# Shaping a minibinder for a DUF1795 domain-containing protein

The target is a DUF1795 domain-containing protein from Comamonadaceae.

Target sequence: MPRFRAALLLAAAALGACSPTFNWREVRVDPAPLRAMLPCKPDHGSRVVAMGPRRVELAVTGCDAGGATFAVLQADLGDPGAVDEALRNWNRATLANLHAPEGRSQPFLPPGATPLPSSVRVSASGQRADGTAVRGEAAYFARGSSVFQAVVYAADPKPEAVQTFFDGLKFE

Starting minibinder sequence: MESIKEKLEKNGISVEEIIKMASSSGLLERLREKLKGTGITEEQIKDLFVYLKAYFFGVITKEQLKEELAQ

Modelled complex:
């Protein structure tokens, strides 16, 4: 009986070491706050950067799972009148960096976001910095004076993971 | 303190080599591994992570990224 119980415990421990590819949890992106669904424990960093004519604290929250990168980028512009143009410029610059000639755009407005013409979700095919193919989908939206990019990119993004990520975006 | 650019140069690592990492999966851990033993601090690695993501995701230009690394 002790050796049979010991074998079961070792088998259970081995099974407990296998994590699912996507382990979805809700995270907060302060200070908005935005709630987002991420498939893994996020990394977080923030630094002051130049964003157009402004020096802003850019916060990056994200993680990698299933061969995909999931991220939310946030900055407070300090001026709600600046957000629409900033989102348009951000969208354009991201497509340029992916070497994506055109993205396919559709309206996208998470619950609690400011209704804006620049509040969109864009899908594009492009290249990583090393020249390998990547497909990406990014949403641009704002609340108050804060702007957001929510992005998934991968060589072969899984449609259910992409849907879970974008459908999970909401403000409190 | 020495800038990230100065420390990279002292260790024979080009800024362009680091910029190519911007799209990498697991970027923060890959930076820790690549820059081990260079004298680049954990705080500077976190700075680099944010600047590389800012560049890749269209917040800053490559030129602005290089300026931040030289600070």

All structures and binding effects described here are computed predictions, not measurements made in a laboratory.

## Beside the target's Val49 and Ala50

The first trial changes the binder's Ile60, a loop residue resting on the target's Val49. In which direction does I60Y push predicted binding?

Downward, so the starting design remains the parent, the design on which the next change is made. The tyrosine keeps the contact with Val49, adds a hydrogen bond to the backbone of the target's Ala50, and bonds through its own backbone to the target's Asn97. Elsewhere, however, the binder's Ser23 loses hydrogen bonds to the target's Ala129 and Tyr153. Making room for the ring may cost more across the interface than it gains locally.

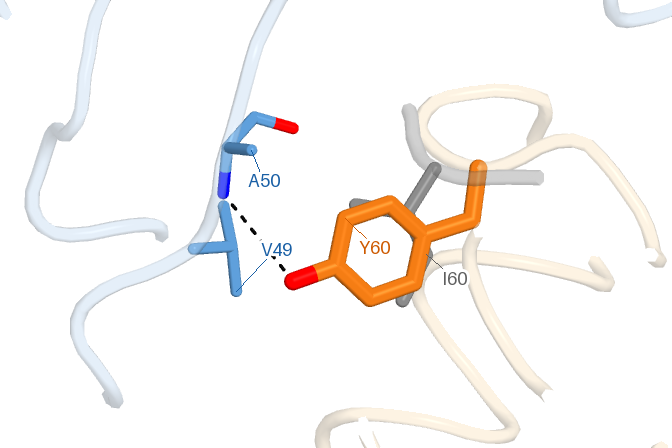
I60Y beside the target's Val49 and Ala50, with the old side chain in gray, the new one in orange and target residues in blue. These views use one predicted model apiece and draw its polar contacts as dashes; the text goes by what most predictions agree on, which may be fewer bonds.

Gln64, in the binder's fifth helix, only grazes the target's Ala50. Is Q64E likely to make the binder stickier toward the target?

Yes, it is predicted to be stickier, and Q64E is carried forward. Glutamate settles against Ala50. No new salt bridge appears, though a negative charge may suit a target surface that carries Arg47 and Arg55.

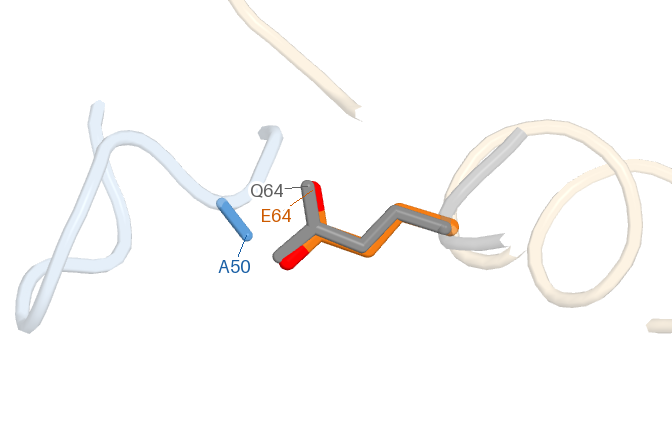
Q64E next to the target's Ala50.

## Around the target's Arg47 and Arg55

Val50, in the binder's fourth helix, lies against the target strand at Gly45, Ser46 and Arg47. Is V50D tolerated without loss of predicted affinity?

No, modelled affinity falls, and the parent stays. Aspartate forms a salt bridge with Arg47 but leaves Gly45 and Ser46. The binder also shifts, losing contacts with the target's Asp43 and Asp64. A charged group probably makes a poor substitute for a nonpolar surface lying close against the strand.

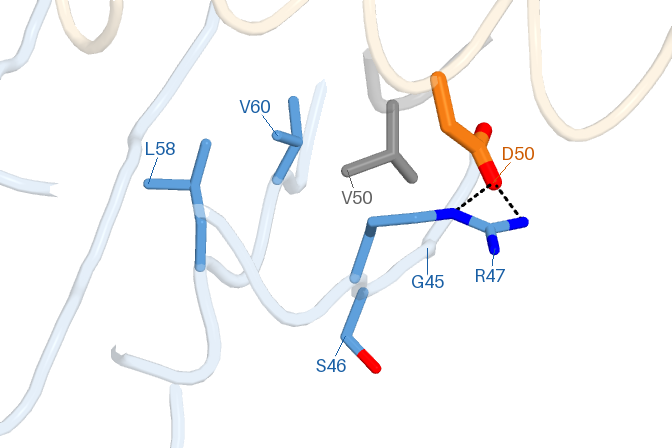
V50D with the target's Gly45, Ser46, Arg47, Leu58 and Val60.

The next trial combines S23W, E43Y and V50Q. The binder's loop residue Ser23 hydrogen-bonds to the target's Arg128, Ala129 and Tyr153. In its fourth helix, Glu43 makes a backbone hydrogen bond to the target's Arg47, and Val50 covers the strand. What's the verdict on this combination?

Unfavourable, with weaker predicted binding, so none of it is kept. Trp23 trades the serine's hydrogen bonds for contact with the target's Thr69, Val134 and Tyr153. Tyr43 finds no lasting partner, and Gln50 loses the target's Ser46. Lost hydrogen bonds and poorer coverage of the strand could both contribute.

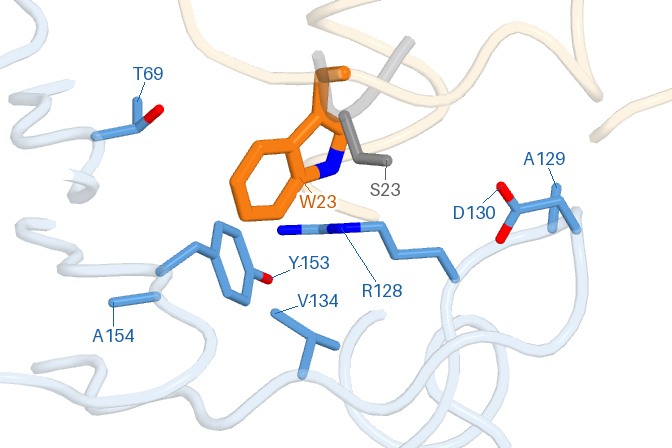
S23W among target residues including Thr69, Arg128, Ala129, Val134 and Tyr153.

Glu68, in the binder's fifth helix, forms a salt bridge with the target's Arg55. Is the E68D variant expected to bind worse than the parent?

No, it is predicted to be about equivalent, and the parent keeps Glu68. The shorter aspartate only brushes the target's Val49 and Arg55. A close salt bridge thus seems dispensable, at least while a negative charge stays nearby.

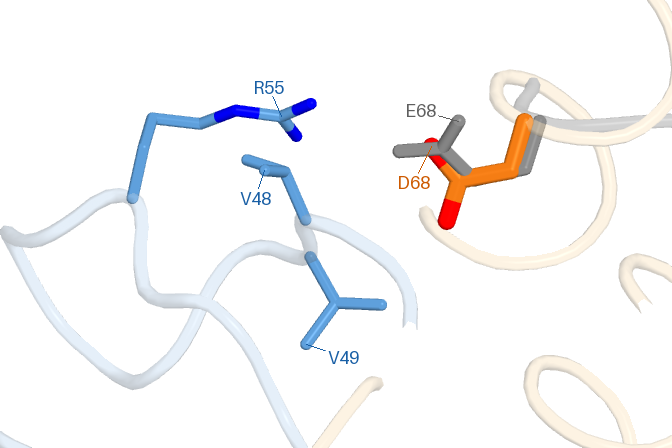
E68D near the target's Val48, Val49 and Arg55.

In the binder's fourth helix, Lys46 sits at the edge of contact with the target's Arg47, while Asp47 forms a salt bridge with it. In which direction do K46L and D47S together push predicted binding?

Upward, and both changes join the parent. Ser47 hydrogen-bonds to the arginine, Leu46 hardly meets it, and the binder's Phe49 gains contact with the target's Asp43. Removing lysine may relieve repulsion from the arginine while serine preserves a polar link, but the trial cannot divide the credit.

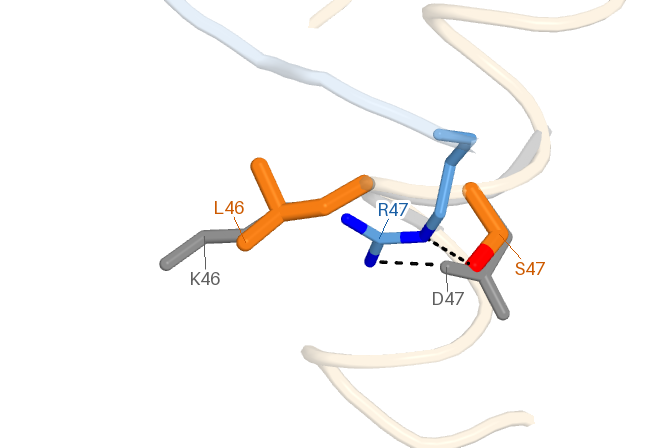
K46L and D47S beside the target's Arg47.

## The target's helix and the edges of the site

The binder's Ala22, in its second helix, lightly touches the target's Tyr153. Its Tyr55, in the fourth helix, bonds through the backbone to the target's Asn97. Are A22L and Y55I likely to make the binder stickier?

No, it is predicted to be far less sticky, and both are dropped. Ile55 retains the backbone bond, Leu22 has no stable target contact, and the binder's Glu43 loses its salt bridge to the target's Arg47. These differences do not readily explain so large a loss; the binder's own packing may suffer.

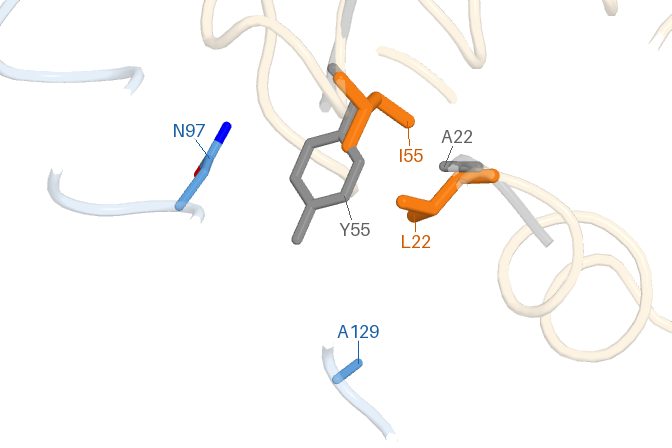
A22L and Y55I with the target's Asn97 and Ala129.

Another trial returns to the binder's Glu68, the salt-bridge partner of the target's Arg55. Is E68Y tolerated without loss of predicted affinity?

No, affinity is expected to drop, and Glu68 stays. Tyrosine leans on the target's Val49 and hydrogen-bonds to the backbone of its Ala50, but the salt bridge is gone. Since aspartate also loses that bridge at no clear cost, the negative charge itself may be what matters.

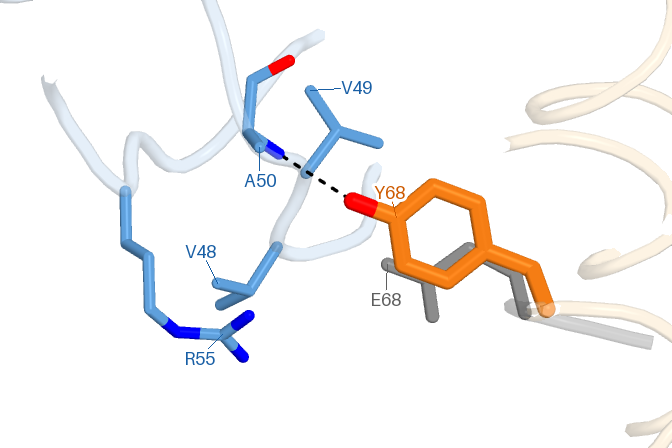
E68Y with the target's Val48, Val49, Ala50 and Arg55.

Gly58, in the loop after the binder's fourth helix, skims the target's helix at Trp90, Ala93, Thr94 and Asn97. What's the verdict on G58H?

Strongly unfavourable, with much weaker predicted binding, so glycine remains. Histidine presses against the target's Thr94 and Asn97 and hydrogen-bonds to its Tyr153. Meanwhile, the binder's Ser23, Glu43 and Tyr55 lose polar links to the target's Arg128, Arg47 and Asn97, respectively. Glycine probably permits a close approach, or a backbone turn, that a bulky side chain disrupts.

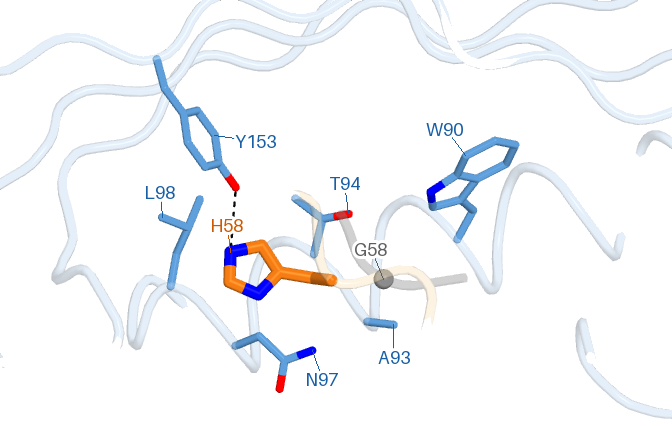
G58H with the target's Trp90, Ala93, Thr94, Asn97, Leu98 and Tyr153.

Ile19, in the binder's second helix, makes only glancing contact with the target's Ala129. Is the I19V variant expected to bind worse than the parent?

No, the prediction is about the same, and the change is not adopted. Valine touches Ala129 just as faintly, suggesting that isoleucine's extra carbon does little for the interface.

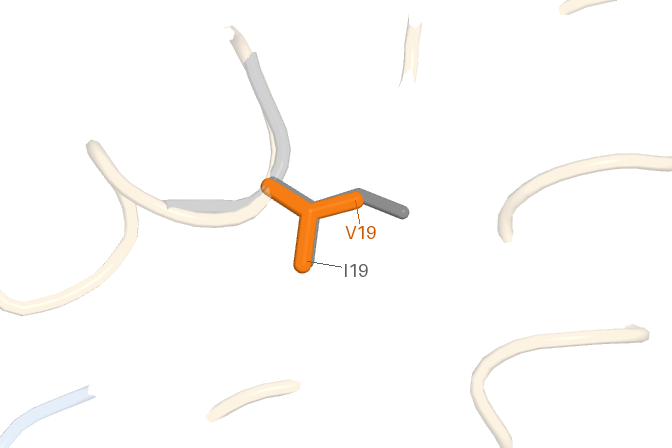
I19V, with no target residue near enough to be drawn.

## Around the target's Asp43 and Asp64

The binder's Leu28, in its third helix, rests on the target's Asp43, and its Val50 covers the target's Gly45 through Arg47. In which direction do L28K and V50Y push predicted binding?

Nowhere much; it stays put, and so does the parent. Lys28 forms a salt bridge with Asp43, while Tyr50 lies along the strand and hydrogen-bonds to the target's backbone at His44 and Gly45. However, the binder's Glu43, Ser47 and Phe49 each give up some contact, so gains and losses may cancel.

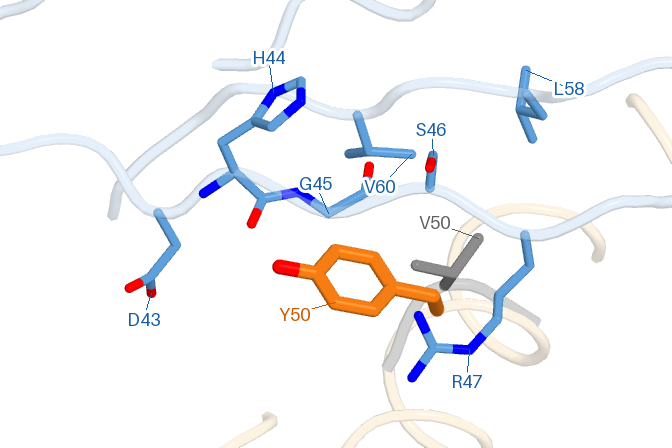
V50Y with target residues including His44, Gly45, Arg47 and Val60.

In a binder loop, Ser25 touches the target's Asp64, and the backbone of Gly26 hydrogen-bonds to it. Are S25K and G26N likely to make the binder stickier?

No, binding is predicted to be essentially unchanged, and neither is kept. Lys25 touches the target's Asp64 and Gly67 without forming a salt bridge. Asn26 preserves the backbone bond, which may be why its added side chain matters little.

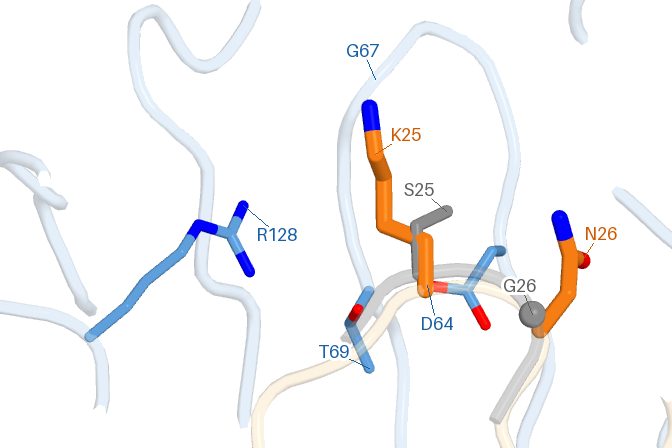
S25K and G26N near the target's Asp64, Gly67, Thr69 and Arg128.

## Around the target's Trp90

The next trial combines S25H, F57T and V59L. The binder's Ser25 touches the target's Asp64. Its Phe57, ending the fourth helix, nestles against the target's Leu73, Val151 and Tyr153 and makes backbone hydrogen bonds to Trp90, Thr94 and Gln149. The binder's loop residue Val59 meets the target's Met51, Leu58 and Trp90. Are these changes tolerated without loss of predicted affinity?

No, modelled affinity declines, and the parent stands. His25 gains hydrogen bonds to the target's Gly67, Thr69 and Arg128, and Leu59 keeps valine's partners. Thr57, though, loses the target's Val151 and Tyr153, along with the bonds to Trp90 and Gln149. Removing the ring from this hydrophobic patch is the likeliest cause, although it is not tested alone.

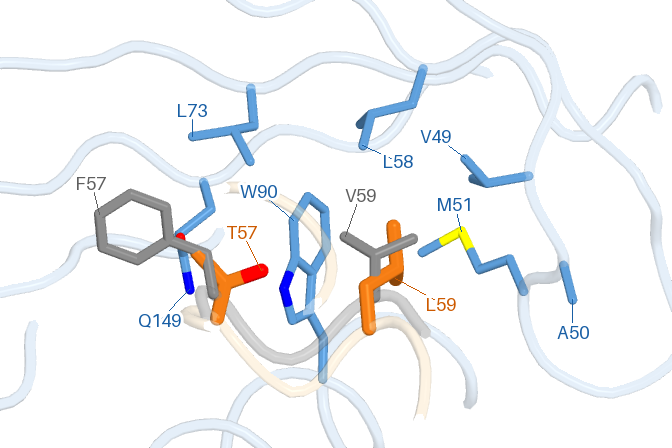
F57T and V59L with target residues including Met51, Leu58, Leu73, Trp90 and Gln149.

The binder's Ala22 grazes the target's Tyr153, its Ser23 engages the target's Arg128 and Tyr153, and its Gly58 skims the helix bearing Trp90. What's the verdict on A22M, S23V and G58T together?

Strongly unfavourable, with far weaker predicted binding, and all are discarded. The binder cannot be placed reliably on the target, so there are no new contacts to interpret. The result echoes the earlier trials that enlarge positions 22 and 58, without singling out either.

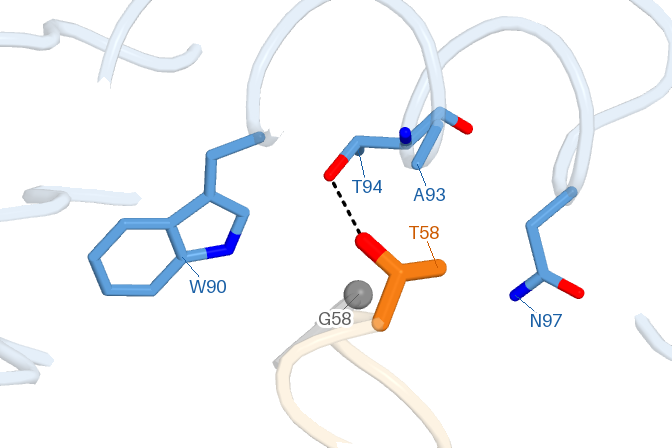
G58T with the target's Trp90, Ala93, Thr94 and Asn97.

## The target's arginines and Tyr153

The binder's Ser47 hydrogen-bonds to the target's Arg47, and its Glu68 pairs with the target's Arg55. Is the variant with S47E and E68L expected to bind worse than the parent?

Yes, it is predicted to be worse, and the parent is retained. Glu47 forms a salt bridge with Arg47, while Leu68 leaves Arg55 and only brushes the target's Val49. As with E68Y, losing the charge at position 68 may be costly, though S47E could contribute.

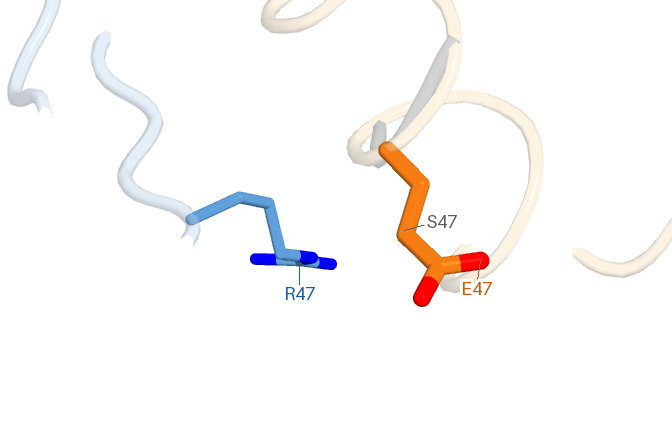
S47E beside the target's Arg47.

In the binder, Ser23 engages the target's Arg128 and Tyr153, and Ser25 touches the target's Asp64. Phe56, in the binder's fourth helix, lies against the target's Leu98, Arg128 and Tyr153. In which direction do S23E, S25P and F56Q push predicted binding?

Upward, and all are carried forward. Glu23 rests on Arg128 and hydrogen-bonds to the backbone of the target's Ala129. Pro25 stays against Asp64, and Gln56 keeps only Tyr153. The contacts alone do not explain the gain. Proline may steady the loop, and glutamate may benefit from the arginine's charge even without a salt bridge.

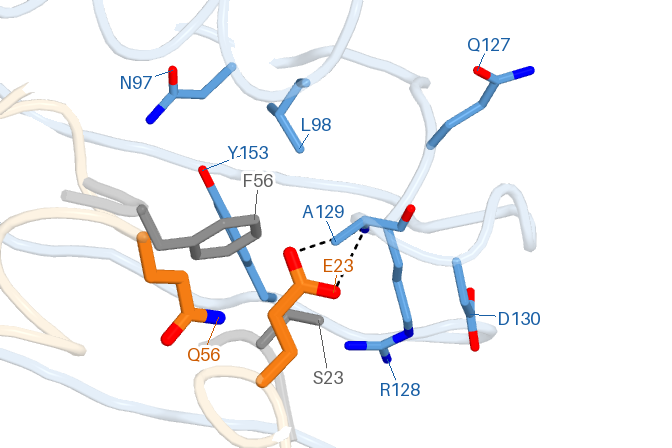
S23E and F56Q with target residues including Leu98, Arg128, Ala129 and Tyr153.

## The whole interface

The best design carries S23E, S25P, K46L, D47S, F56Q and Q64E. It is predicted to bind far better than the starting design, and its interface is modelled with confidence.

Final sequence: MESIKEKLEKNGISVEEIIKMAESPGLLERLREKLKGTGITEEQILSLFVYLKAYQFGVITKEELKEELAQ

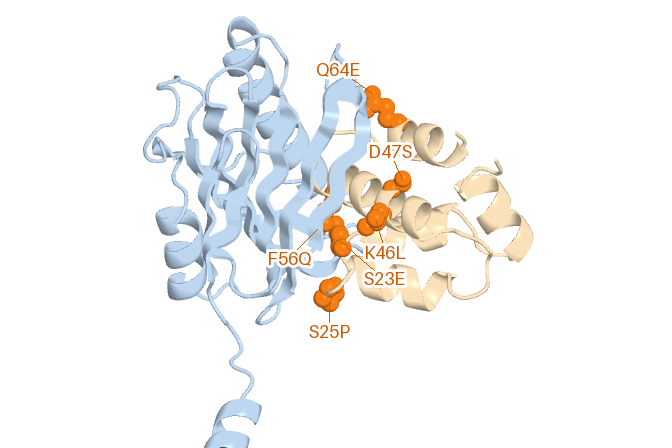
The final complex, with the target in pale blue, the binder in pale orange and side chains that differ from the start as orange spheres.

The predictions favor a binder anchored by its fourth helix and the following loop. An aromatic Phe57 fits the target's patch of Ala71, Leu73, Val151 and Tyr153. Next in the binder come a glycine at 58 and aliphatic residues at 59 and 60. Binder position 50 favors an uncharged side chain that covers the target strand: valine serves, and tyrosine is tolerated alongside L28K. The binder's Phe49, Tyr51 and Lys53 also line the interface, but no trial changes them.

Around this core, the predictions favor acidic residues at binder positions 64 and 68, Leu46 paired with Ser47, and Glu23, Pro25 and Gln56 as a set. They argue against bulk at 58, tyrosine at 60, aspartate at 50 and loss of the charge at 68. Less certainly, because these changes come in combinations, they also disfavor enlarging Ala22, replacing the rings of Tyr55 or Phe57, and putting a hydrophobic residue at 23. A new salt bridge or hydrogen bond does not by itself improve predicted binding, especially when contacts elsewhere are lost.